# Substitutions in a minibinder against a FecR domain-containing protein

Target, a FecR protein domain-containing protein from Hyphomicrobiales: MTVFARSIGVVLFYLFLSEMAVAQTSDVKCQTVSATGPAQTLRCDGGITITAENGAQYTLSDTNRDGRVDSVELGSQAILLEVPKVPKGKRFTVTTPQAIAAVRGTKWAVDTTGQKTSVFVVNGRVAVRRRSADRQSVILGPGDGVDVEDTTPLVVKRWPAPRVAALMARLGQ

Starting minibinder, 66 residues: QLEYNFKVNPGPETLRAYMEEAKRQIRELERQGRYGAEYKELMAELDMLEDEYEMVLKINRLAQQQ

Backbone model:
Amino acid sequence: MTVFARSIGVVLFYLFLSEMAVAQTSDVKCQTVSATGPAQTLRCDGGITITAENGAQYTLSDTNRDGRVDSVELGSQAILLEVPKVPKGKRFTVTTPQAIAAVRGTKWAVDTTGQKTSVFVVNGRVAVRRRSADRQSVILGPGDGVDVEDTTPLVVKRWPAPRVAALMARLGQ
Amino acid sequence: QLEYNFKVNPGPETLRAYMEEAKRQIRELERQGRYGAEYKELMAELDMLEDEYEMVLKINRLAQQQ
């Protein structure tokens, strides 16, 4: 009887840990607008539209607790963000393992693969820097891109059409 | 295929200097009563510079929190 009771206790403990892991999920309100093809498009509170490549790992946050998504942490693959122009006191931000970016009123893409983050701007402006202590930052406008790596200086380039098309195709565009 | 172009990207100190110069030019036009196309263009430029400056400050603040 005592051995049987110990076995039951172990199973219950395992199930309890599983439920706690689920409770760690971020709670933001988004509605699926499109899910056909290689990407899924969500519309979130605050007027943000997020198109995520299938299998992308990302977390949405409302860091100022005003009921609107104001940040994304992107761990892998690509997203396309459409961010409305909000009052000047507020900025939408994205973080990746290599990069930190901020925008206001922008349509733009972020792609994180291995040890590189790439940022491309369709419309508006994006400020980008490396996460490291290096203080270099760059401003991207429409048609501009940057590749962010741990030790390489940031260089803003106008991306060639084939590179843009390849990224946009992954995003169902 | 597409041409490779380098862009000069100012740091926050340079952006602040550009903003102060734009403000100076705007105040001079206001003193002259000149609110035409040049004035509107400078106001739009200042608005853009302020956005860029605030974005740079935000990403720098986030980097300090990491």
């Amino acid at each position: 009887m005592t051995v049987f009771a110990r076995s039951i206790g172990v199973v219950l403990f395992y199930l309890f840990l599983s439920e706690m892991a689920v409770a760690q999920t971020s709670d933001v309100k988004c509605q699926t607008v499109s899910a056909t093809g290689p990407a899924q498009t969500l519309r979130c509170d605050g007027g943000i539209t997020i198109t995520a490549e299938n299998g992308a790992q990302y977390t949405l946050s409302d860091t100022n607790r005003d009921g609107r998504v104001d940040s994304v942490e992107l761990g892998s693959q690509a997203i396309l963000l459409e961010v409305p122009k909000v009052p000047k006191g507020k900025r939408f931000t994205v973080t990746t393992p290599q990069a930190i970016a901020a925008v206001r009123g922008t349509k733009w893409a972020v792609d994180t693969t291995g040890q590189k983050t790439s940022v491309f701007v369709v419309n508006g402006r994006v400020a980008v820097r490396r996460r490291s202590a290096d203080r270099q930052s760059v401003i991207l406008g429409p048609g501009d891109g940057v590749d962010v790596e741990d030790t390489t200086p940031l260089v803003v380039k106008r991306w060639p059409a084939p590179r843009v098309a390849a990224l946009m195709a992954r995003l169902g565009q | 295929q597409l041409e490779y172009n380098f862009k000069v990207n100012p740091g926050p100190e340079t952006l602040r200097a550009y903003m102060e110069e734009a403000k100076r030019q705007i105040r001079e036009l206001e003193r002259q009563g000149r609110y035409g196309a040049e004035y509107k263009e400078l106001m739009a430029e200042l608005d853009m510079l302020e956005d860029e400056y605030e974005m740079v400050l935000k990403i720098n603040r986030l980097a300090q929190q990491q």

The binder's second helix lies across target strands carrying a nonpolar patch that includes Ile100, Ala101, Ala102, Val103, Ala127 and Val128. Around it stand the target's positively charged Lys88, Arg91, Arg104, Arg125 and Arg129. All structures and binding effects here are computed predictions, not measurements. Every substitution is in the binder, and each round is compared with the current lead, the best design so far.

## Round 1

Q: What's the verdict on p.Tyr4Asp with p.Met55Lys?

A: Unfavourable, with far weaker predicted binding. Binder Met55 rests against target Ala102, Val103 and Arg125, while loop residue Tyr4 only grazes the target. The variant cannot be placed reliably, so its contacts are unknown. A charge on the nonpolar patch may be costly, but either substitution could contribute.

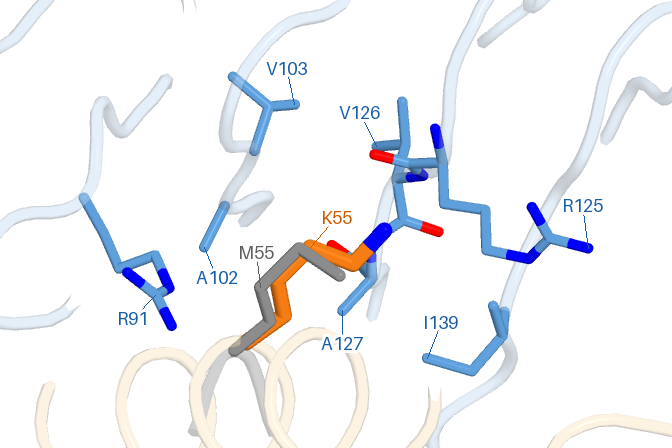
p.Met55Lys overlaid on the earlier pose near target Ala102, Val103 and Arg125, with the old side chain gray, the new one orange and target residues blue. These views use one predicted model apiece and draw its polar contacts as dashes; the text follows the consensus of the predictions, so the two can differ.

## Round 2

Q: How does p.Tyr4Phe affect recognition of the target?

A: Predicted recognition looks essentially the same. Removing the hydroxyl leaves the ring without a lasting target contact, so tyrosine's faint touch on target Val155 and Lys157 seems dispensable. The starting design remains the current lead.

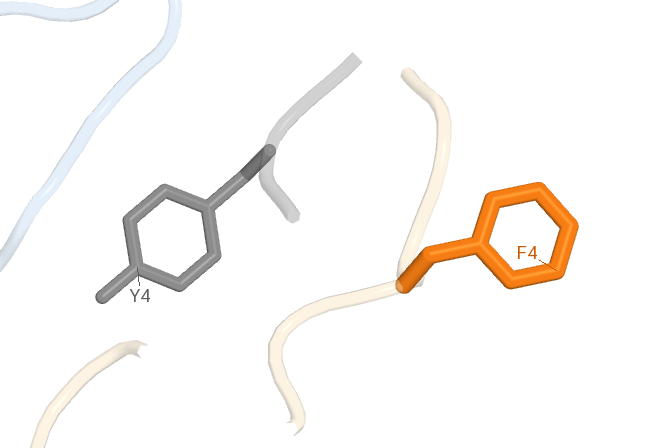
p.Tyr4Phe, with the old binder overlaid on the new pose and no target residue near enough to draw.

## Round 3

Q: Is p.Ile59Leu affinity-enhancing, affinity-reducing or affinity-neutral?

A: Strongly affinity-reducing, by prediction. From the second helix, Ile59 nestles among target Ile100, Ala101, Ala102, Ala127, Val128 and Arg129. The leucine variant has no dependable pose. Leucine is equally large but branches farther from the backbone, which suggests that shape matters here.

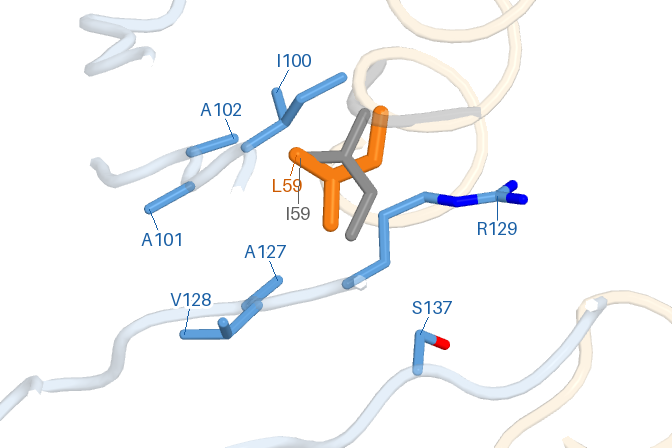
p.Ile59Leu beside target Ile100 to Ala102 and Ala127 to Arg129.

## Round 4

Q: Which better describes the variant with p.Glu54His and p.Asn60Asp: a stronger binder than the current lead, or a weaker one?

A: A weaker one, as modelled. Binder Glu54 forms a salt bridge with target Arg91, which histidine merely brushes. Farther along the helix, aspartate turns Asn60's hydrogen bond to target Arg129 into a salt bridge. The lost bridge may outweigh the new one, or aspartate may itself be harmful.

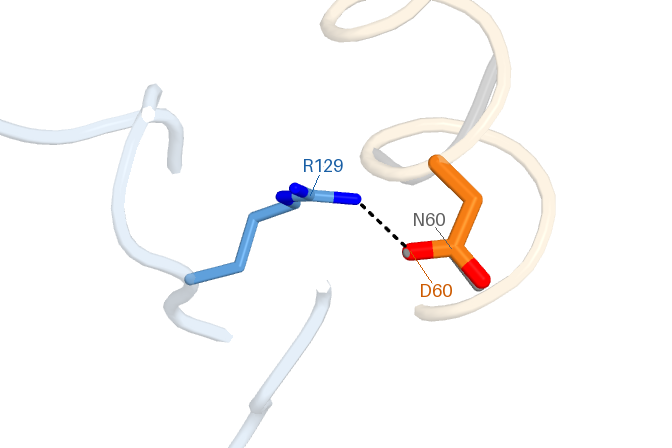
p.Asn60Asp beside target Arg129.

## Round 5

Q: What's the verdict on p.Leu2Trp with p.Met55Trp?

A: Unfavourable, with much weaker computed binding. Binder Leu2, in a loop, has no stable target contact, whereas Met55 lies against target Ala102, Val103 and Arg125. No trustworthy pose emerges for the variant. Tryptophan may be too bulky for position 55, although the pair does not isolate that effect.

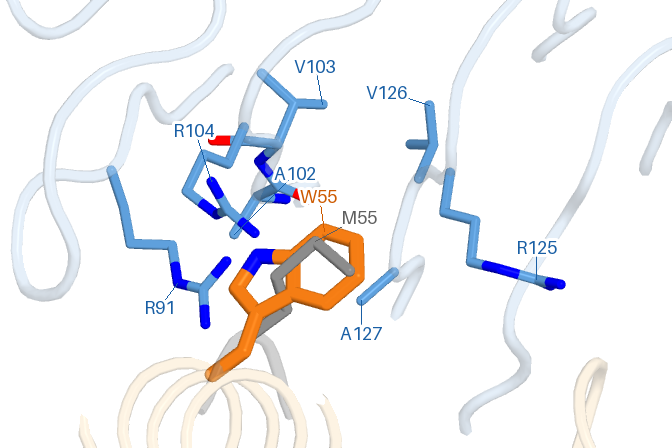
p.Met55Trp near target Ala102, Val103, Arg104 and Arg125.

## Round 6

Q: What does p.Gly11Thr do to recognition of the target?

A: Predicted recognition improves greatly, and this variant becomes the current lead. Neither glycine nor threonine keeps a contact with the target. However, the neighbouring binder Pro10 now settles against target Ser137 and Val138 and makes a backbone hydrogen bond to that serine. Threonine is less flexible than glycine and may steer the loop into a useful shape.

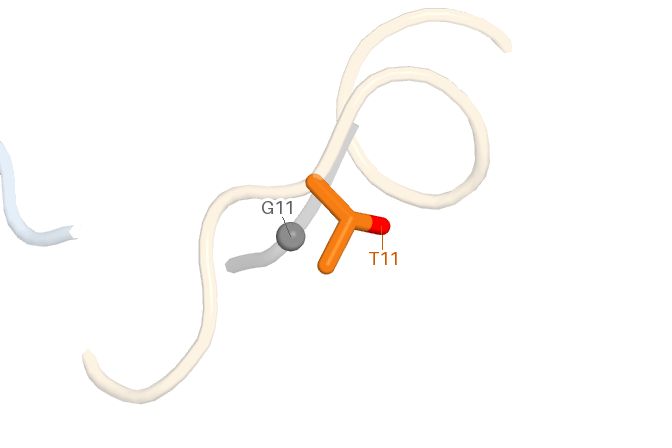
p.Gly11Thr, with no target residue near enough to draw.

## Round 7

Q: How would you categorise p.Asn60Asp alone: affinity-enhancing, affinity-reducing or affinity-neutral?

A: Affinity-reducing in the prediction. The hydrogen bond to target Arg129 gives way to salt bridges with Arg129 and Arg135, while binder Met55 loses touch with target Arg125. These contacts do not readily explain the decline, but they show that added salt bridges need not help.

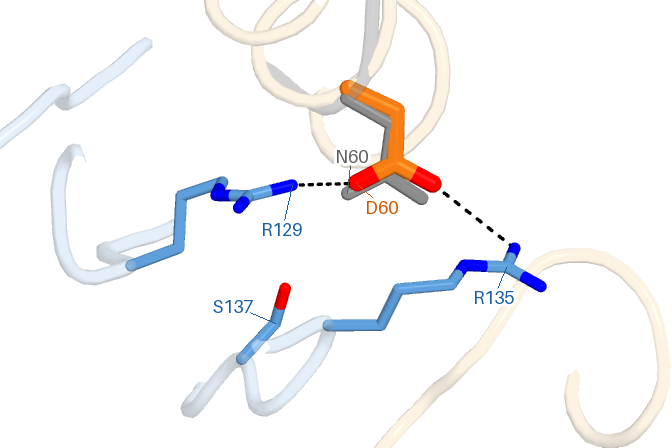
p.Asn60Asp near target Arg129, Arg135 and Ser137.

## Round 8

Q: Do p.Val8Gln and p.Lys58Glu give a stronger binder than the current lead, or a weaker one?

A: A weaker one is predicted. Binder Lys58 leans on target Thr93 and Ala102, whereas glutamate lies against target Arg91. In the loop, glutamine loses Val8's slight touch on target Ser137, and binder Pro10 trades its contacts with target Ser137 and Val138 for backbone pairing with Ile139. Losing lysine's long nonpolar stem or shifting the loop could be responsible.

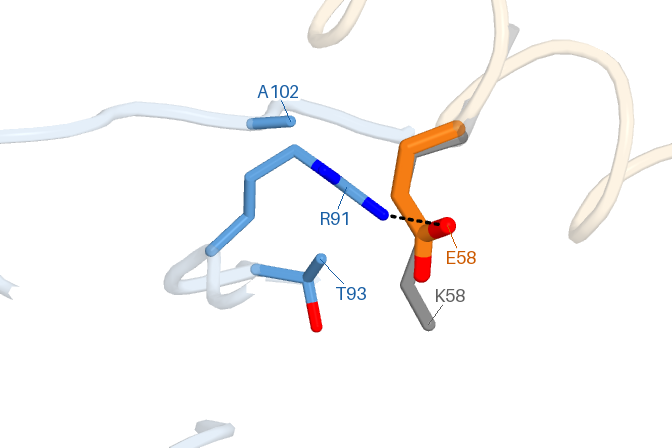
p.Lys58Glu near target Arg91, Thr93 and Ala102.

## Round 9

Q: What's the verdict on p.Ile59Leu now that the binder carries Thr11?

A: Unfavourable, with far weaker modelled binding. Leucine reaches the same target residues as isoleucine, but other contacts shift: binder Lys58 leaves target Ala102, and binder Pro10 loses its hydrogen bond to target Ser137. Together with round 3, this suggests that isoleucine's branching seats the helix better.

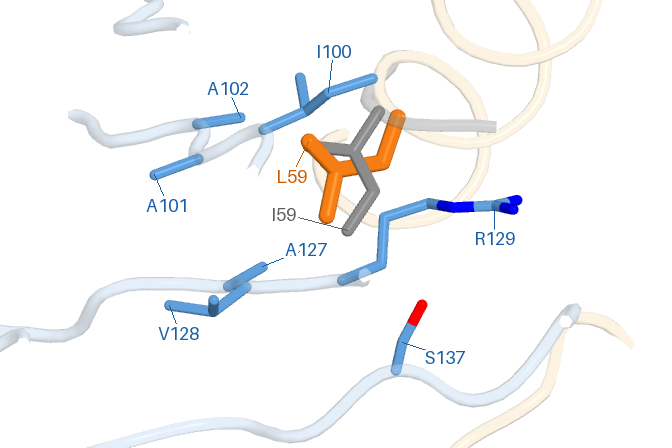
p.Ile59Leu among target Ile100, Ala102, Ala127 and Arg129.

## Round 10

Q: Could you explain the effect of p.Pro10Ala with p.Glu54Leu on recognition?

A: Recognition is predicted to improve, and both substitutions join the current lead. Unlike proline, alanine has a backbone NH, and binder Ala10 pairs backbone to backbone with target Ser137. Binder Phe6 now pairs likewise with target Ile139, and binder Lys7 meets target Asp144. On the helix, Glu54 rested against target Arg91, while leucine touches both Lys88 and Arg91. Either the loop pairing or the broader packing could supply the gain.

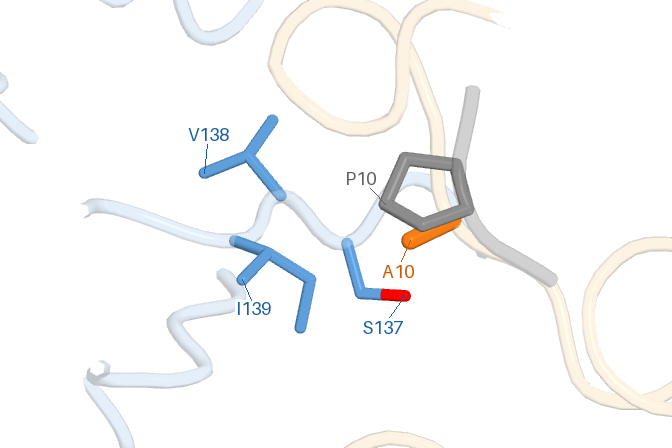
p.Pro10Ala beside target Ser137, Val138 and Ile139.

## Round 11

Q: Is p.Asp47Gln with p.Asp51Glu affinity-enhancing, affinity-reducing or affinity-neutral?

A: Affinity-reducing, as computed. Both helix aspartates form salt bridges with target Lys88. Binder Gln47 holds no lasting contact, and Glu51 keeps only the bridges to target Arg91 and Arg104. Releasing the lysine plausibly explains the loss.

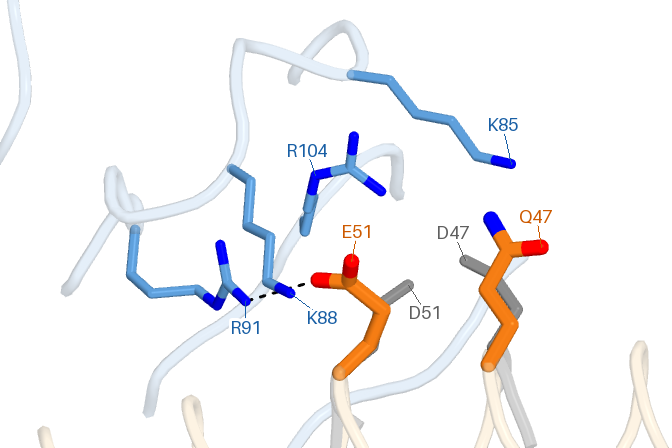
p.Asp47Gln and p.Asp51Glu near target Lys85, Lys88, Arg91 and Arg104.

## Round 12

Q: With p.Asp51Lys and p.Glu52Asp, is the binder stronger or weaker than the current lead?

A: Far weaker, by prediction. Binder Asp51 bridges target Lys88, Arg91 and Arg104, whereas lysine brings a like charge close to that last arginine. Binder Asp52 retains glutamate's salt bridge with target Arg125 and its contact with Ile139. The charge reversal is therefore the likelier cause.

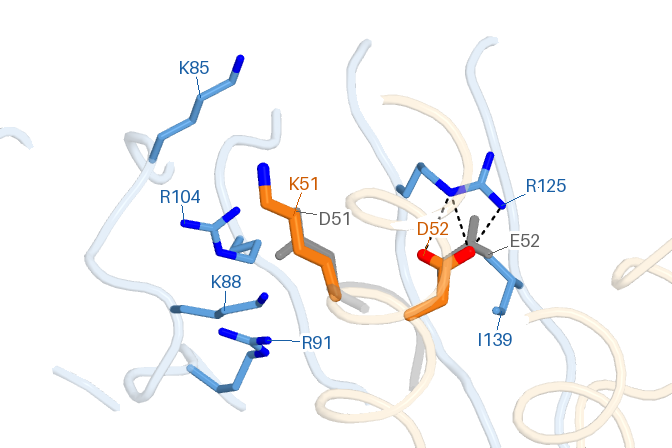
p.Asp51Lys and p.Glu52Asp near target Lys88, Arg91, Arg104, Arg125 and Ile139.

## Round 13

Q: What's the verdict on p.Ala10Arg with p.Leu62Met?

A: Unfavourable, with weaker binding expected. Arginine keeps alanine's backbone bonds to target Ser137 but sits near the target's positive Arg125, and binder Phe6 and Lys7 lose contacts with target Ile139 and Asp144. Methionine covers target Thr93 and Ile100 as leucine did. Repulsion may unsettle the loop, though neither substitution is tested alone.

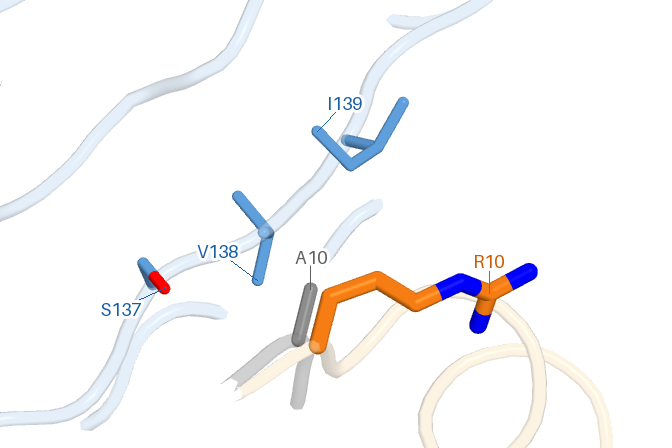
p.Ala10Arg beside target Ser137, Val138 and Ile139.

## Round 14

Q: How do p.Asp51Pro and p.Met55Asp affect recognition?

A: Predicted recognition suffers severely. Proline gives up Asp51's salt bridges and may distort the binder's helix. Binder Asp55 forms bridges with target Arg91 and Arg104, but loses methionine's contact with target Val103 and puts a charge against Ala102. The binder's loop also loses hydrogen bonds to target Ser137. Both substitutions could do harm.

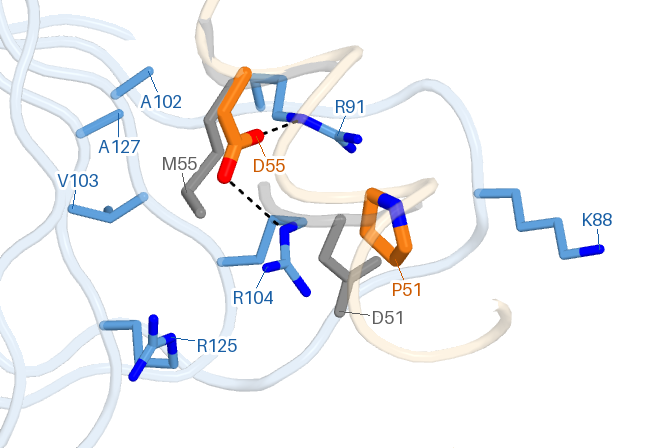
p.Asp51Pro and p.Met55Asp near target Arg91, Ala102, Val103 and Arg104.

## Round 15

Q: Would you class p.Tyr4Asp alone as affinity-enhancing, affinity-reducing or affinity-neutral?

A: Affinity-reducing, as modelled. Neither residue makes a persistent target contact, although binder Lys7 no longer rests against target Asp144. An indirect effect on the loop is possible, but the contacts leave the cause unclear.

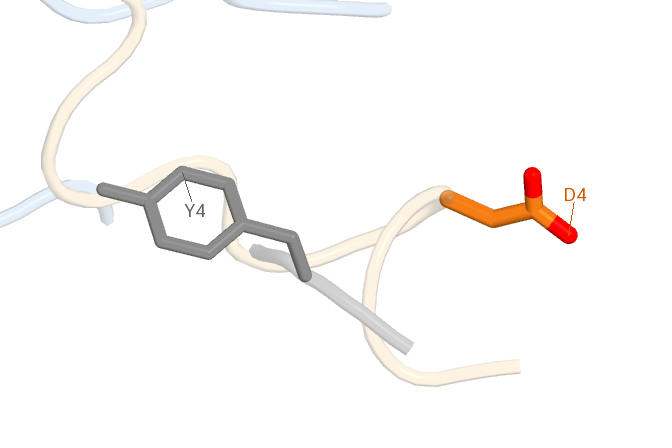
p.Tyr4Asp, with the old binder overlaid on the new pose and no target residue near enough to draw.

## Round 16

Q: Do p.Val8Gly and p.Glu52Asp make a stronger binder than the current lead, or a weaker one?

A: Neither; predicted binding is about equivalent, and the current lead stays. Binder position 8 bonds to target Gln136 through its backbone, which glycine preserves. Binder Asp52 still bridges target Arg125 and touches Ile139. This tolerance points again to p.Asp51Lys as the probable problem in round 12.

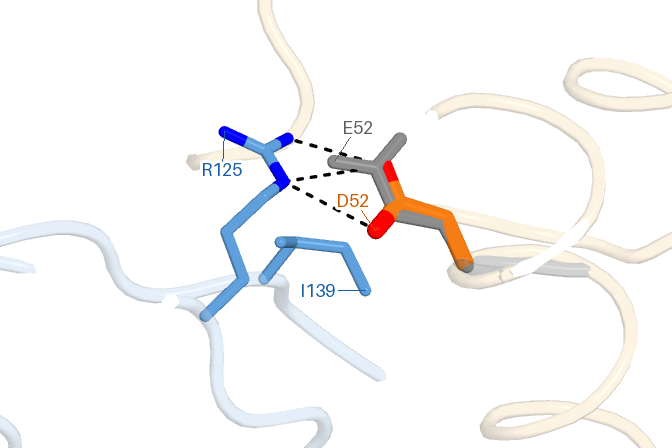
p.Glu52Asp beside target Arg125 and Ile139.

## The resulting design

The best design carries p.Pro10Ala, p.Gly11Thr and p.Glu54Leu, and is predicted to bind far better than the starting one.

Final sequence: QLEYNFKVNATPETLRAYMEEAKRQIRELERQGRYGAEYKELMAELDMLEDEYLMVLKINRLAQQQ

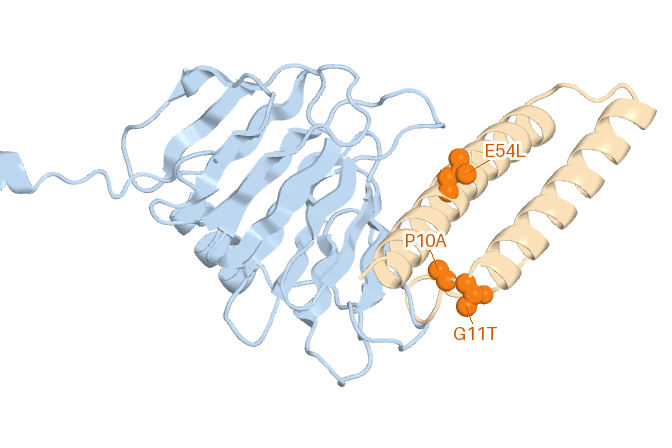
The final complex, with the target pale blue, the binder pale orange and the side chains that differ from the start as orange spheres.

## What this target wants

The predictions favour a helix that covers the target's nonpolar patch with binder Met55, Ile59 and Leu62, supported by Lys58. Position 59 is especially selective, since even leucine fares much worse. Toward the positive rim, they favour binder Asp47 and Asp51 facing target Lys88, Arg91 and Arg104, and either acidic residue at position 52 facing target Arg125. Leucine suits binder position 54, and neutral asparagine outperforms aspartate at 60.

In the binder's loop, they favour Thr11 and a small Ala10, with the backbone hydrogen-bonded along target Gln136 to Ile139. Position 4 accepts tyrosine or phenylalanine but does worse with aspartate. On the less certain evidence of paired substitutions, the predictions also argue against lysine or proline at 51, charged or very bulky residues at 55, glutamate at 58 and arginine at 10.